# Shaping a nanobody against a DUF493 protein

The nanobody covers a surface made of several strands, an adjoining loop and part of a helix on its target, a DUF493 domain-containing protein from Thermodesulfobacteriota. All structures and binding effects described here are predictions, not measurements.

Target sequence: MEKIPMQNNSCKPKIDYPCVWQYTVIGMDRQAVRAAVLEHVGDVEISLSDSMVSSGGRYISMKLELTVYSDYQRLRLYEVLAGHPDIKVVL

Starting nanobody: EVQLVESGGGLVQPGGSLTLSCAASGFPVGDAPMAWYRQAPGKKRELVAFILDDGSPGYMDSVKGRFTISRDNAKNSVYLQMNSLRAEDTAVYYCAAAHGGLFQLSWGQGTLVTVSS

Here is the predicted structure of the unmutated complex.
Amino acid sequence: MEKIPMQNNSCKPKIDYPCVWQYTVIGMDRQAVRAAVLEHVGDVEISLSDSMVSSGGRYISMKLELTVYSDYQRLRLYEVLAGHPDIKVVL
Amino acid sequence: EVQLVESGGGLVQPGGSLTLSCAASGFPVGDAPMAWYRQAPGKKRELVAFILDDGSPGYMDSVKGRFTISRDNAKNSVYLQMNSLRAEDTAVYYCAAAHGGLFQLSWGQGTLVTVSS
Repeated sequence: MEKIPMQNNSCKPKIDYPCVWQYTVIGMDRQAVRAAVLEHVGDVEISLSDSMVSSGGRYISMKLELTVYSDYQRLRLYEVLAGHPDIKVVL
Repeated sequence: EVQLVESGGGLVQPGGSLTLSCAASGFPVGDAPMAWYRQAPGKKRELVAFILDDGSPGYMDSVKGRFTISRDNAKNSVYLQMNSLRAEDTAVYYCAAAHGGLFQLSWGQGTLVTVSS
């Protein structure tokens, strides 16, 4: 009889919602990265600012901060941004 | 199974140096963007440095010129060389990976760096 592995409930990070959450969004074209972020946050109140430039100047990063209200919202936003063709990676 | 294990933290005097290591298993580090974060007590986690899958690194302003991120594909590891350490660099340092998944980052358990006289 095969036992379904238990979820690692004791290792879940504790997040007290609502809270301000930060994403670092990295891509090659600042305007495209900015547009991708704005497309997925709509009219939600956000802070979006320049952050880092890679040492070769090839990549830029923008810091996105917004209030999140649940694990679902936080993780779903990560997923949609990370899957965007103009976004190299979300950190 | 994906695992990230940080090591190399410790107590060091201001002006000193430390090398943090992040040993990865379950994926090749050369295929994934990797990052170091830190979190001081009572403060928000902050991105310190990243290295992309093409080797391009980036740094927060306050560590530029002092910290170097690097990758060794043969050892499947990522490193953070920290020089000219300051008291404000005191934090738990975390390795993170954006491997293969679009869902969330994978995180290590952290290694404590204390910079104190």

Residues are numbered sequentially along each chain, not by an antibody scheme. Each mutant is built on and compared with the running best, initially the starting nanobody.

## A98V

What does a branched side chain do at this CDR3 position? It is predicted to be tolerated, and the running best stands. Ala98 only grazes target Tyr78 and Val89, whereas valine rests against Val89. However, the nanobody shifts and loses packing on target Tyr78 and Leu91, which may cancel the gain.

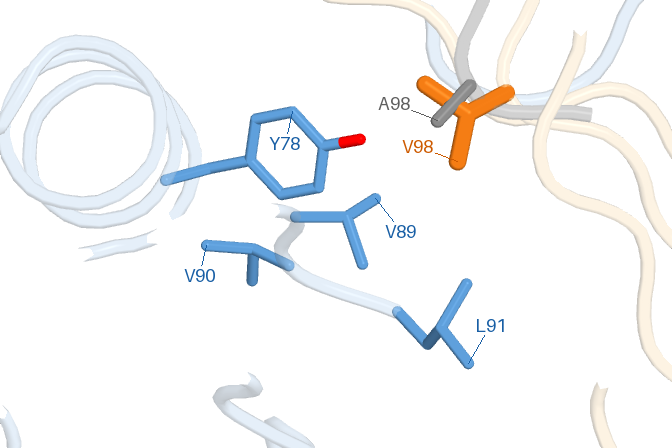
A98V is shown with the old side chain gray, the new one orange, and target Tyr78, Val89 and Leu91 blue. These views use one predicted model apiece and draw its polar contacts as dashes; some don't hold up in repeat predictions, and the text doesn't count them.

## L102Y

Does an aromatic ring here matter? Predicted binding hardly moves, so leucine stays. Leu102 brushes target Tyr78, and tyrosine finds no lasting partner.

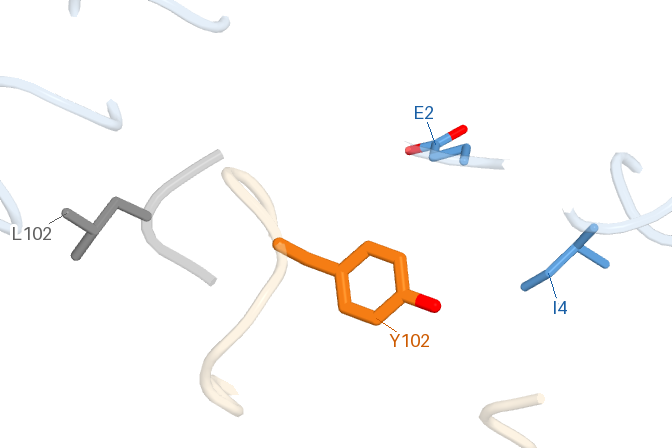
L102Y is shown with target Glu2 and Ile4, the old binder overlaid on the new pose.

## D54T + A98V

What if Val98 comes with threonine in CDR2? The mutant is predicted to bind more weakly and is dropped. Asp54 forms a salt bridge with target Arg58 and both hydrogen-bonds to and packs against target Tyr59. Threonine keeps none of this. Since A98V alone is tolerated, losing aspartate is the likely cause.

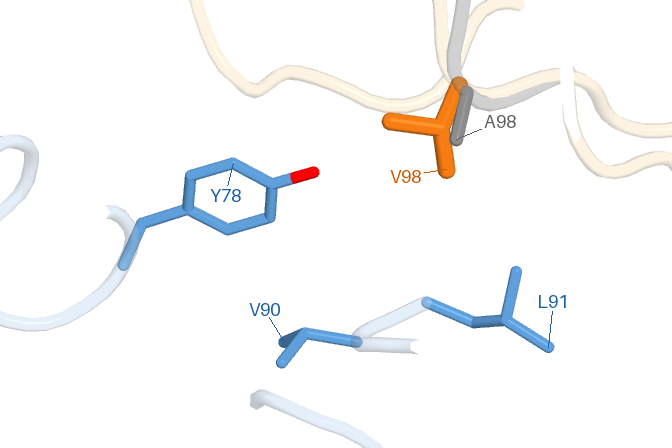
A98V is shown with target Tyr78, Val90 and Leu91, the old binder overlaid on the new pose.

## L52M + A98Y

How do methionine in CDR2 and tyrosine in CDR3 fare? The modelled interaction is about the same, and neither is kept. Methionine retains leucine's contacts with target Ile26 and Tyr59, and both new residues reach target Val89. Lost packing around target Leu91 may offset this.

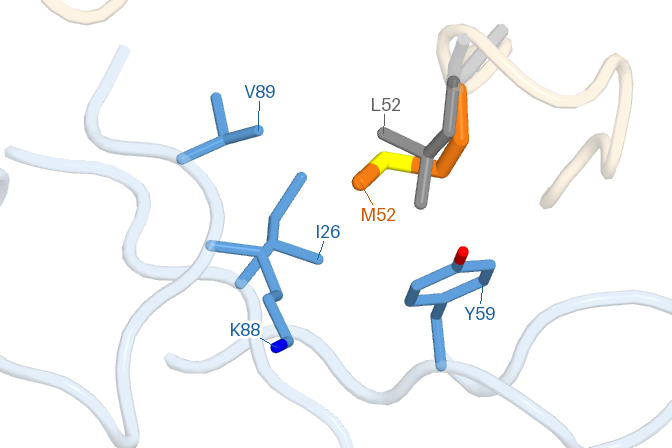
L52M is shown with target Ile26, Tyr59, Lys88 and Val89.

## P57Q + L105I

What follows from replacing a proline and reshaping a leucine? The pair is predicted to be tolerated, leaving the running best unchanged. Gln57 loses proline's packing against target Ser55 but keeps the backbone hydrogen bonds. Ile105, like leucine, lies against target Tyr78 and Leu91.

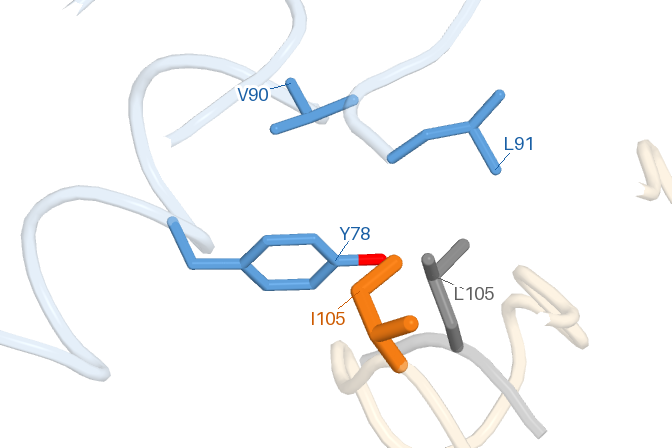
L105I is shown with target Tyr78, Val90 and Leu91.

## Y59L + F103I

What if two aromatic residues become aliphatic? Predicted binding stays level, and neither change is adopted. Binder position 59 only skims the target either way. Ile103 preserves phenylalanine's contact with target Glu79 and adds target Leu75.

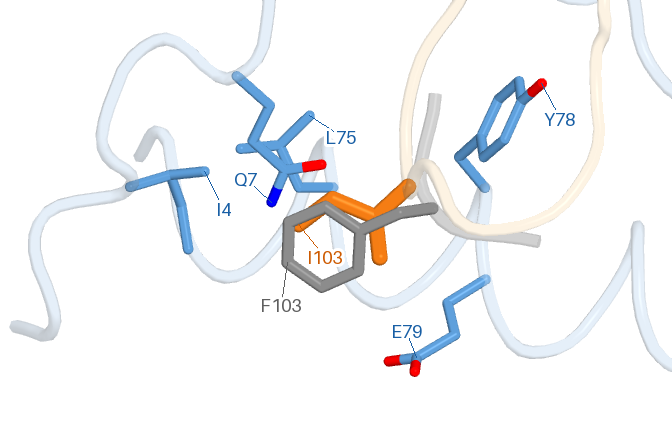
F103I is shown with target Leu75, Tyr78 and Glu79.

## F103R

How does a positive charge fare at binder position 103? It is predicted to boost binding, and this mutant becomes the running best. Phenylalanine packs against target Glu79, while arginine only grazes target Leu75 and Tyr78. Arginine might suit the nearby acid, but no salt bridge appears, and the contacts do not explain the gain.

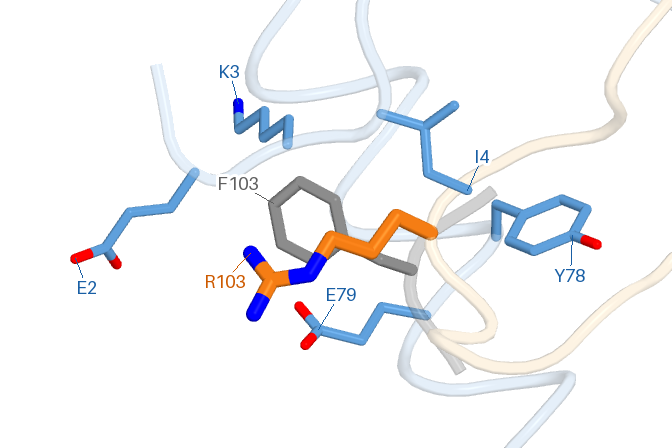
F103R is shown with target Glu2, Tyr78 and Glu79.

## F50W + R103Q

What comes of enlarging a CDR2 ring while removing that charge? The changes are predicted to be tolerated but are not carried forward. Trp50 keeps phenylalanine's contacts with target Ile26, Met52, Ser54 and Leu91 and adds Ser61. Gln103 settles against target Leu75. The extra contact brings no evident benefit.

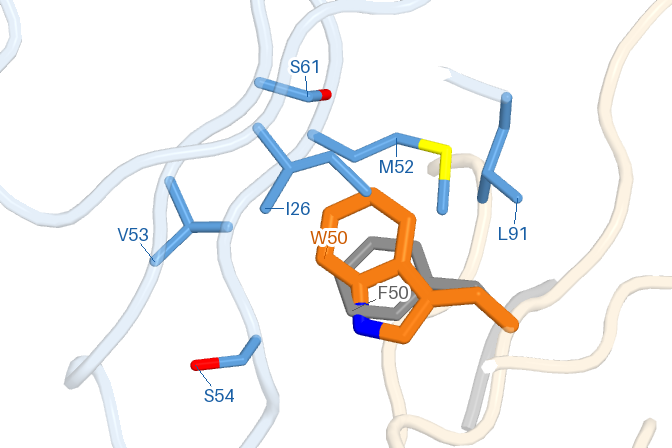
F50W is shown with target Ile26, Met52, Ser54, Ser61 and Leu91.

## Y59Q + L105M

What do two flexible side chains do here? The modelled interaction gets much weaker, and the mutant is discarded. Binder position 59 remains peripheral. Met105 holds target Leu91 but loses Tyr78, and binder Tyr37 loses its hydrogen bond to the Leu91 backbone. Branched side chains may fit position 105 better, though neither change is tested alone.

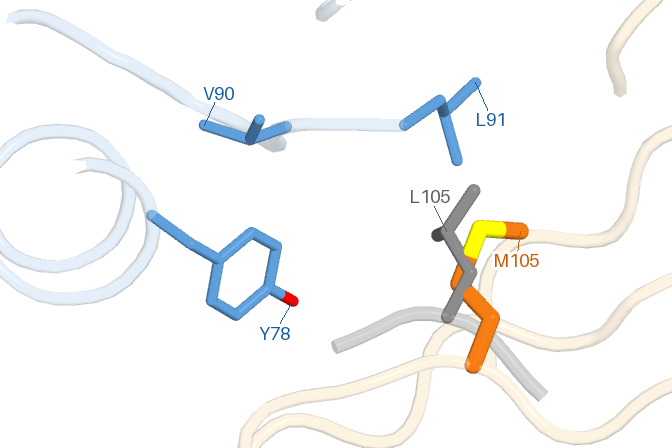
L105M is shown with target Tyr78, Val90 and Leu91.

## A35I + Q104F

What about more hydrophobic bulk in CDR1 and CDR3? It is predicted to be very damaging and is rejected. Gln104 hydrogen-bonds to target Arg74 and packs against Leu75, whereas phenylalanine merely brushes target Tyr78. Ile35 touches target Leu91 as alanine does, but may crowd binder Tyr37, which loses its hold there. Either change could be responsible.

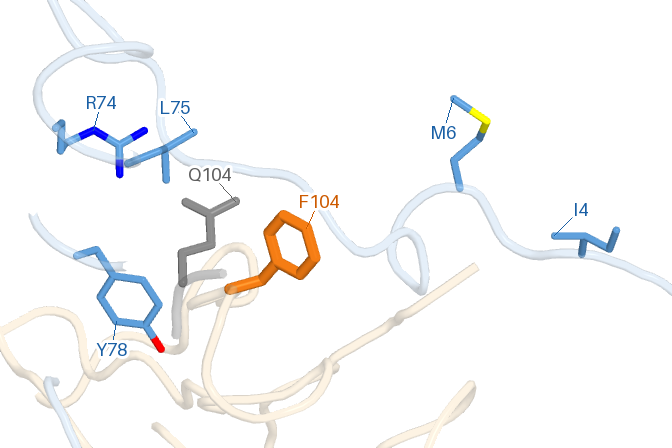
Q104F is shown with target Arg74, Leu75 and Tyr78.

## P33V + G58A

What if proline and glycine give way to small nonpolar residues? The mutant is predicted to bind more tightly and becomes the running best. Val33 keeps proline's contact with target Val89 and adds Leu91, which binder Ala35 and Tyr37 release. Ala58 packs against target Met52 and Ser54, which glycine only skims. Either or both may improve the fit.

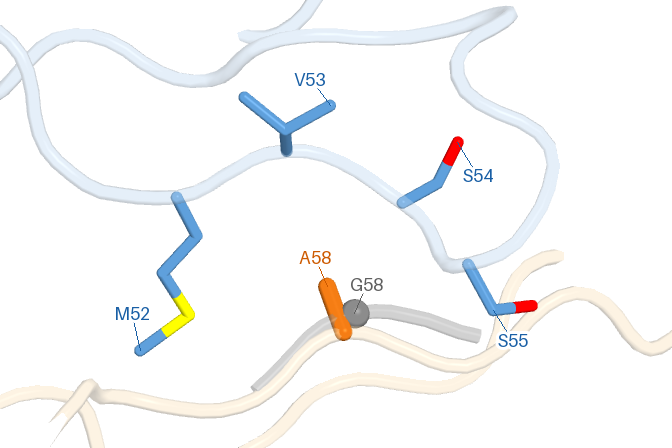
G58A is shown with target Met52, Val53, Ser54 and Ser55.

## L52M + P57Y

How does methionine fare alongside a new CDR2 tyrosine? The pair is predicted to be advantageous, and both changes enter the running best. Binder Leu52 by now packs only against target Tyr59, while methionine also reaches target Ile26 and Lys88. Tyr57 adds a backbone hydrogen bond with target Ser55, and binder Asp54 regains target Tyr59. The whole loop may be better seated.

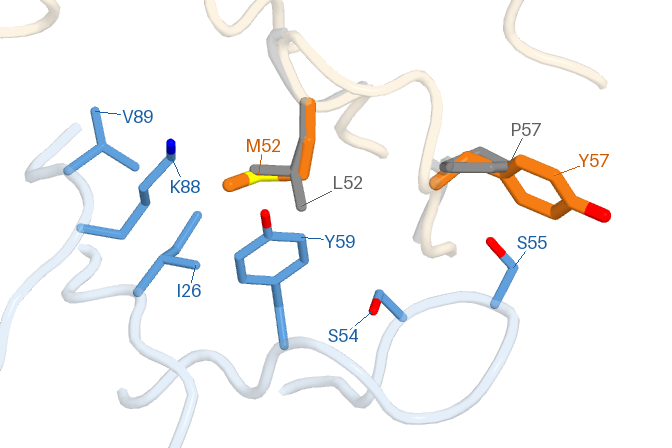
L52M + P57Y is shown with target Ile26, Ser55, Tyr59 and Lys88.

## Y57N + A58E

What do a neighboring amide and acid do in CDR2? They are predicted to diminish binding and are not kept. Asn57 loses tyrosine's packing and backbone-to-backbone hydrogen bond with target Ser55. Glu58 keeps alanine's contacts and hydrogen-bonds to target Ser54, but its charge may sit poorly against nonpolar target Met52.

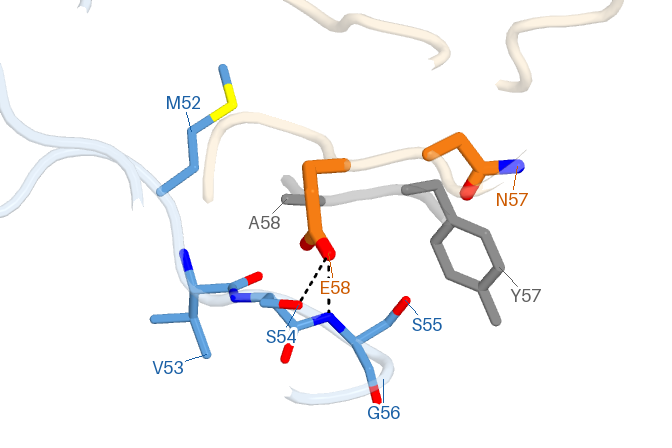
Y57N + A58E is shown with target Met52, Ser54 and Ser55.

## S56D

Does another acid facing the target loop matter? Predicted binding is essentially unchanged, so serine stays. Ser56 rests against target Tyr59. Aspartate adds a salt bridge to target Arg58 and hydrogen bonds along the loop, but the cost of stripping water from its charge may cancel them.

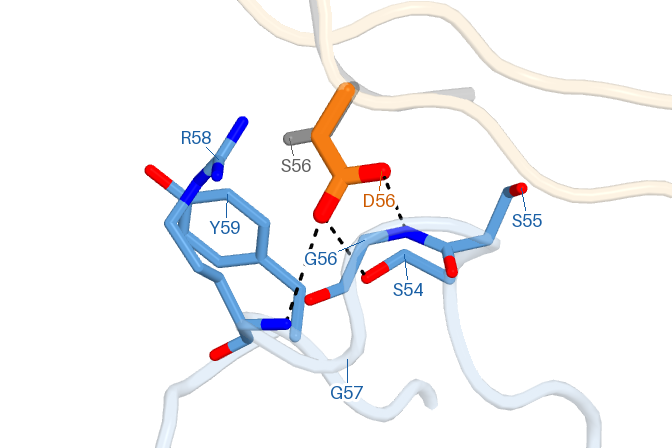
S56D is shown with the target loop from Ser54 to Tyr59.

## A58E

What does this glutamate do alone? The mutant is predicted to bind far more weakly and is dropped. Alanine's packing against target Met52 and Ser54 fades to glancing contact, and binder Tyr37 loses its hydrogen bond to target Thr24. A long, charged side chain probably fits poorly here, consistent with Y57N + A58E.

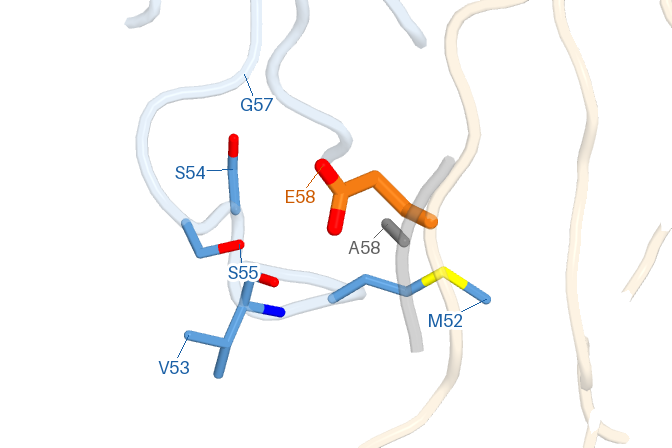
A58E is shown with target Met52, Val53, Ser54 and Ser55.

## Y57T

What happens when threonine replaces this ring? The change is predicted to be tolerated, and the running best stands. Thr57 loses tyrosine's packing and a hydrogen bond with target Ser55 but keeps the backbone pairing, suggesting that this pairing matters more than the ring.

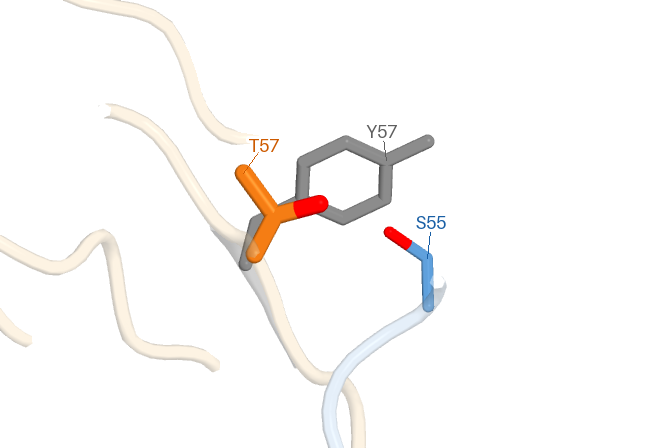
Y57T is shown with target Ser55.

## P33V + L52M + P57Y + G58A + F103R

The best design overall carries these five changes and is predicted to bind far more tightly than the starting nanobody.

Final sequence: EVQLVESGGGLVQPGGSLTLSCAASGFPVGDAVMAWYRQAPGKKRELVAFIMDDGSYAYMDSVKGRFTISRDNAKNSVYLQMNSLRAEDTAVYYCAAAHGGLRQLSWGQGTLVTVSS

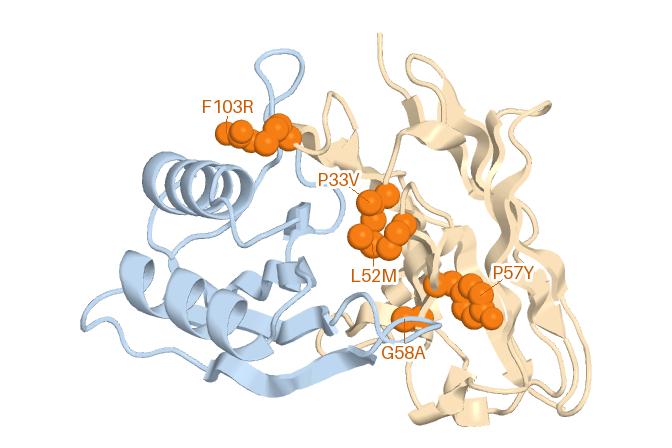
The final complex is shown with the target pale blue, the binder pale orange and the changed side chains as orange spheres.

## What this target wants from a binder

The predictions favor nonpolar cover for the target's strands. Binder Val33 meets target Val89 and Leu91, binder Phe50 and Met52 share target Ile26, and a small alanine at binder position 58 fits against target Met52. Leucine or isoleucine at binder position 105 spans target Tyr78 and Leu91.

They also favor polar anchors: binder Asp53 and Asp54 opposite target Lys88 and Arg58, and backbone pairing between binder position 57 and target Ser55, which several side chains allow. At binder position 103, arginine is preferred to phenylalanine for unclear reasons.

In the binder, the predictions argue against Glu58, losing Asp54, and the pairs Y59Q + L105M and A35I + Q104F. Added contacts alone often leave modelled binding unchanged, so each is best weighed against what the rest of the interface loses.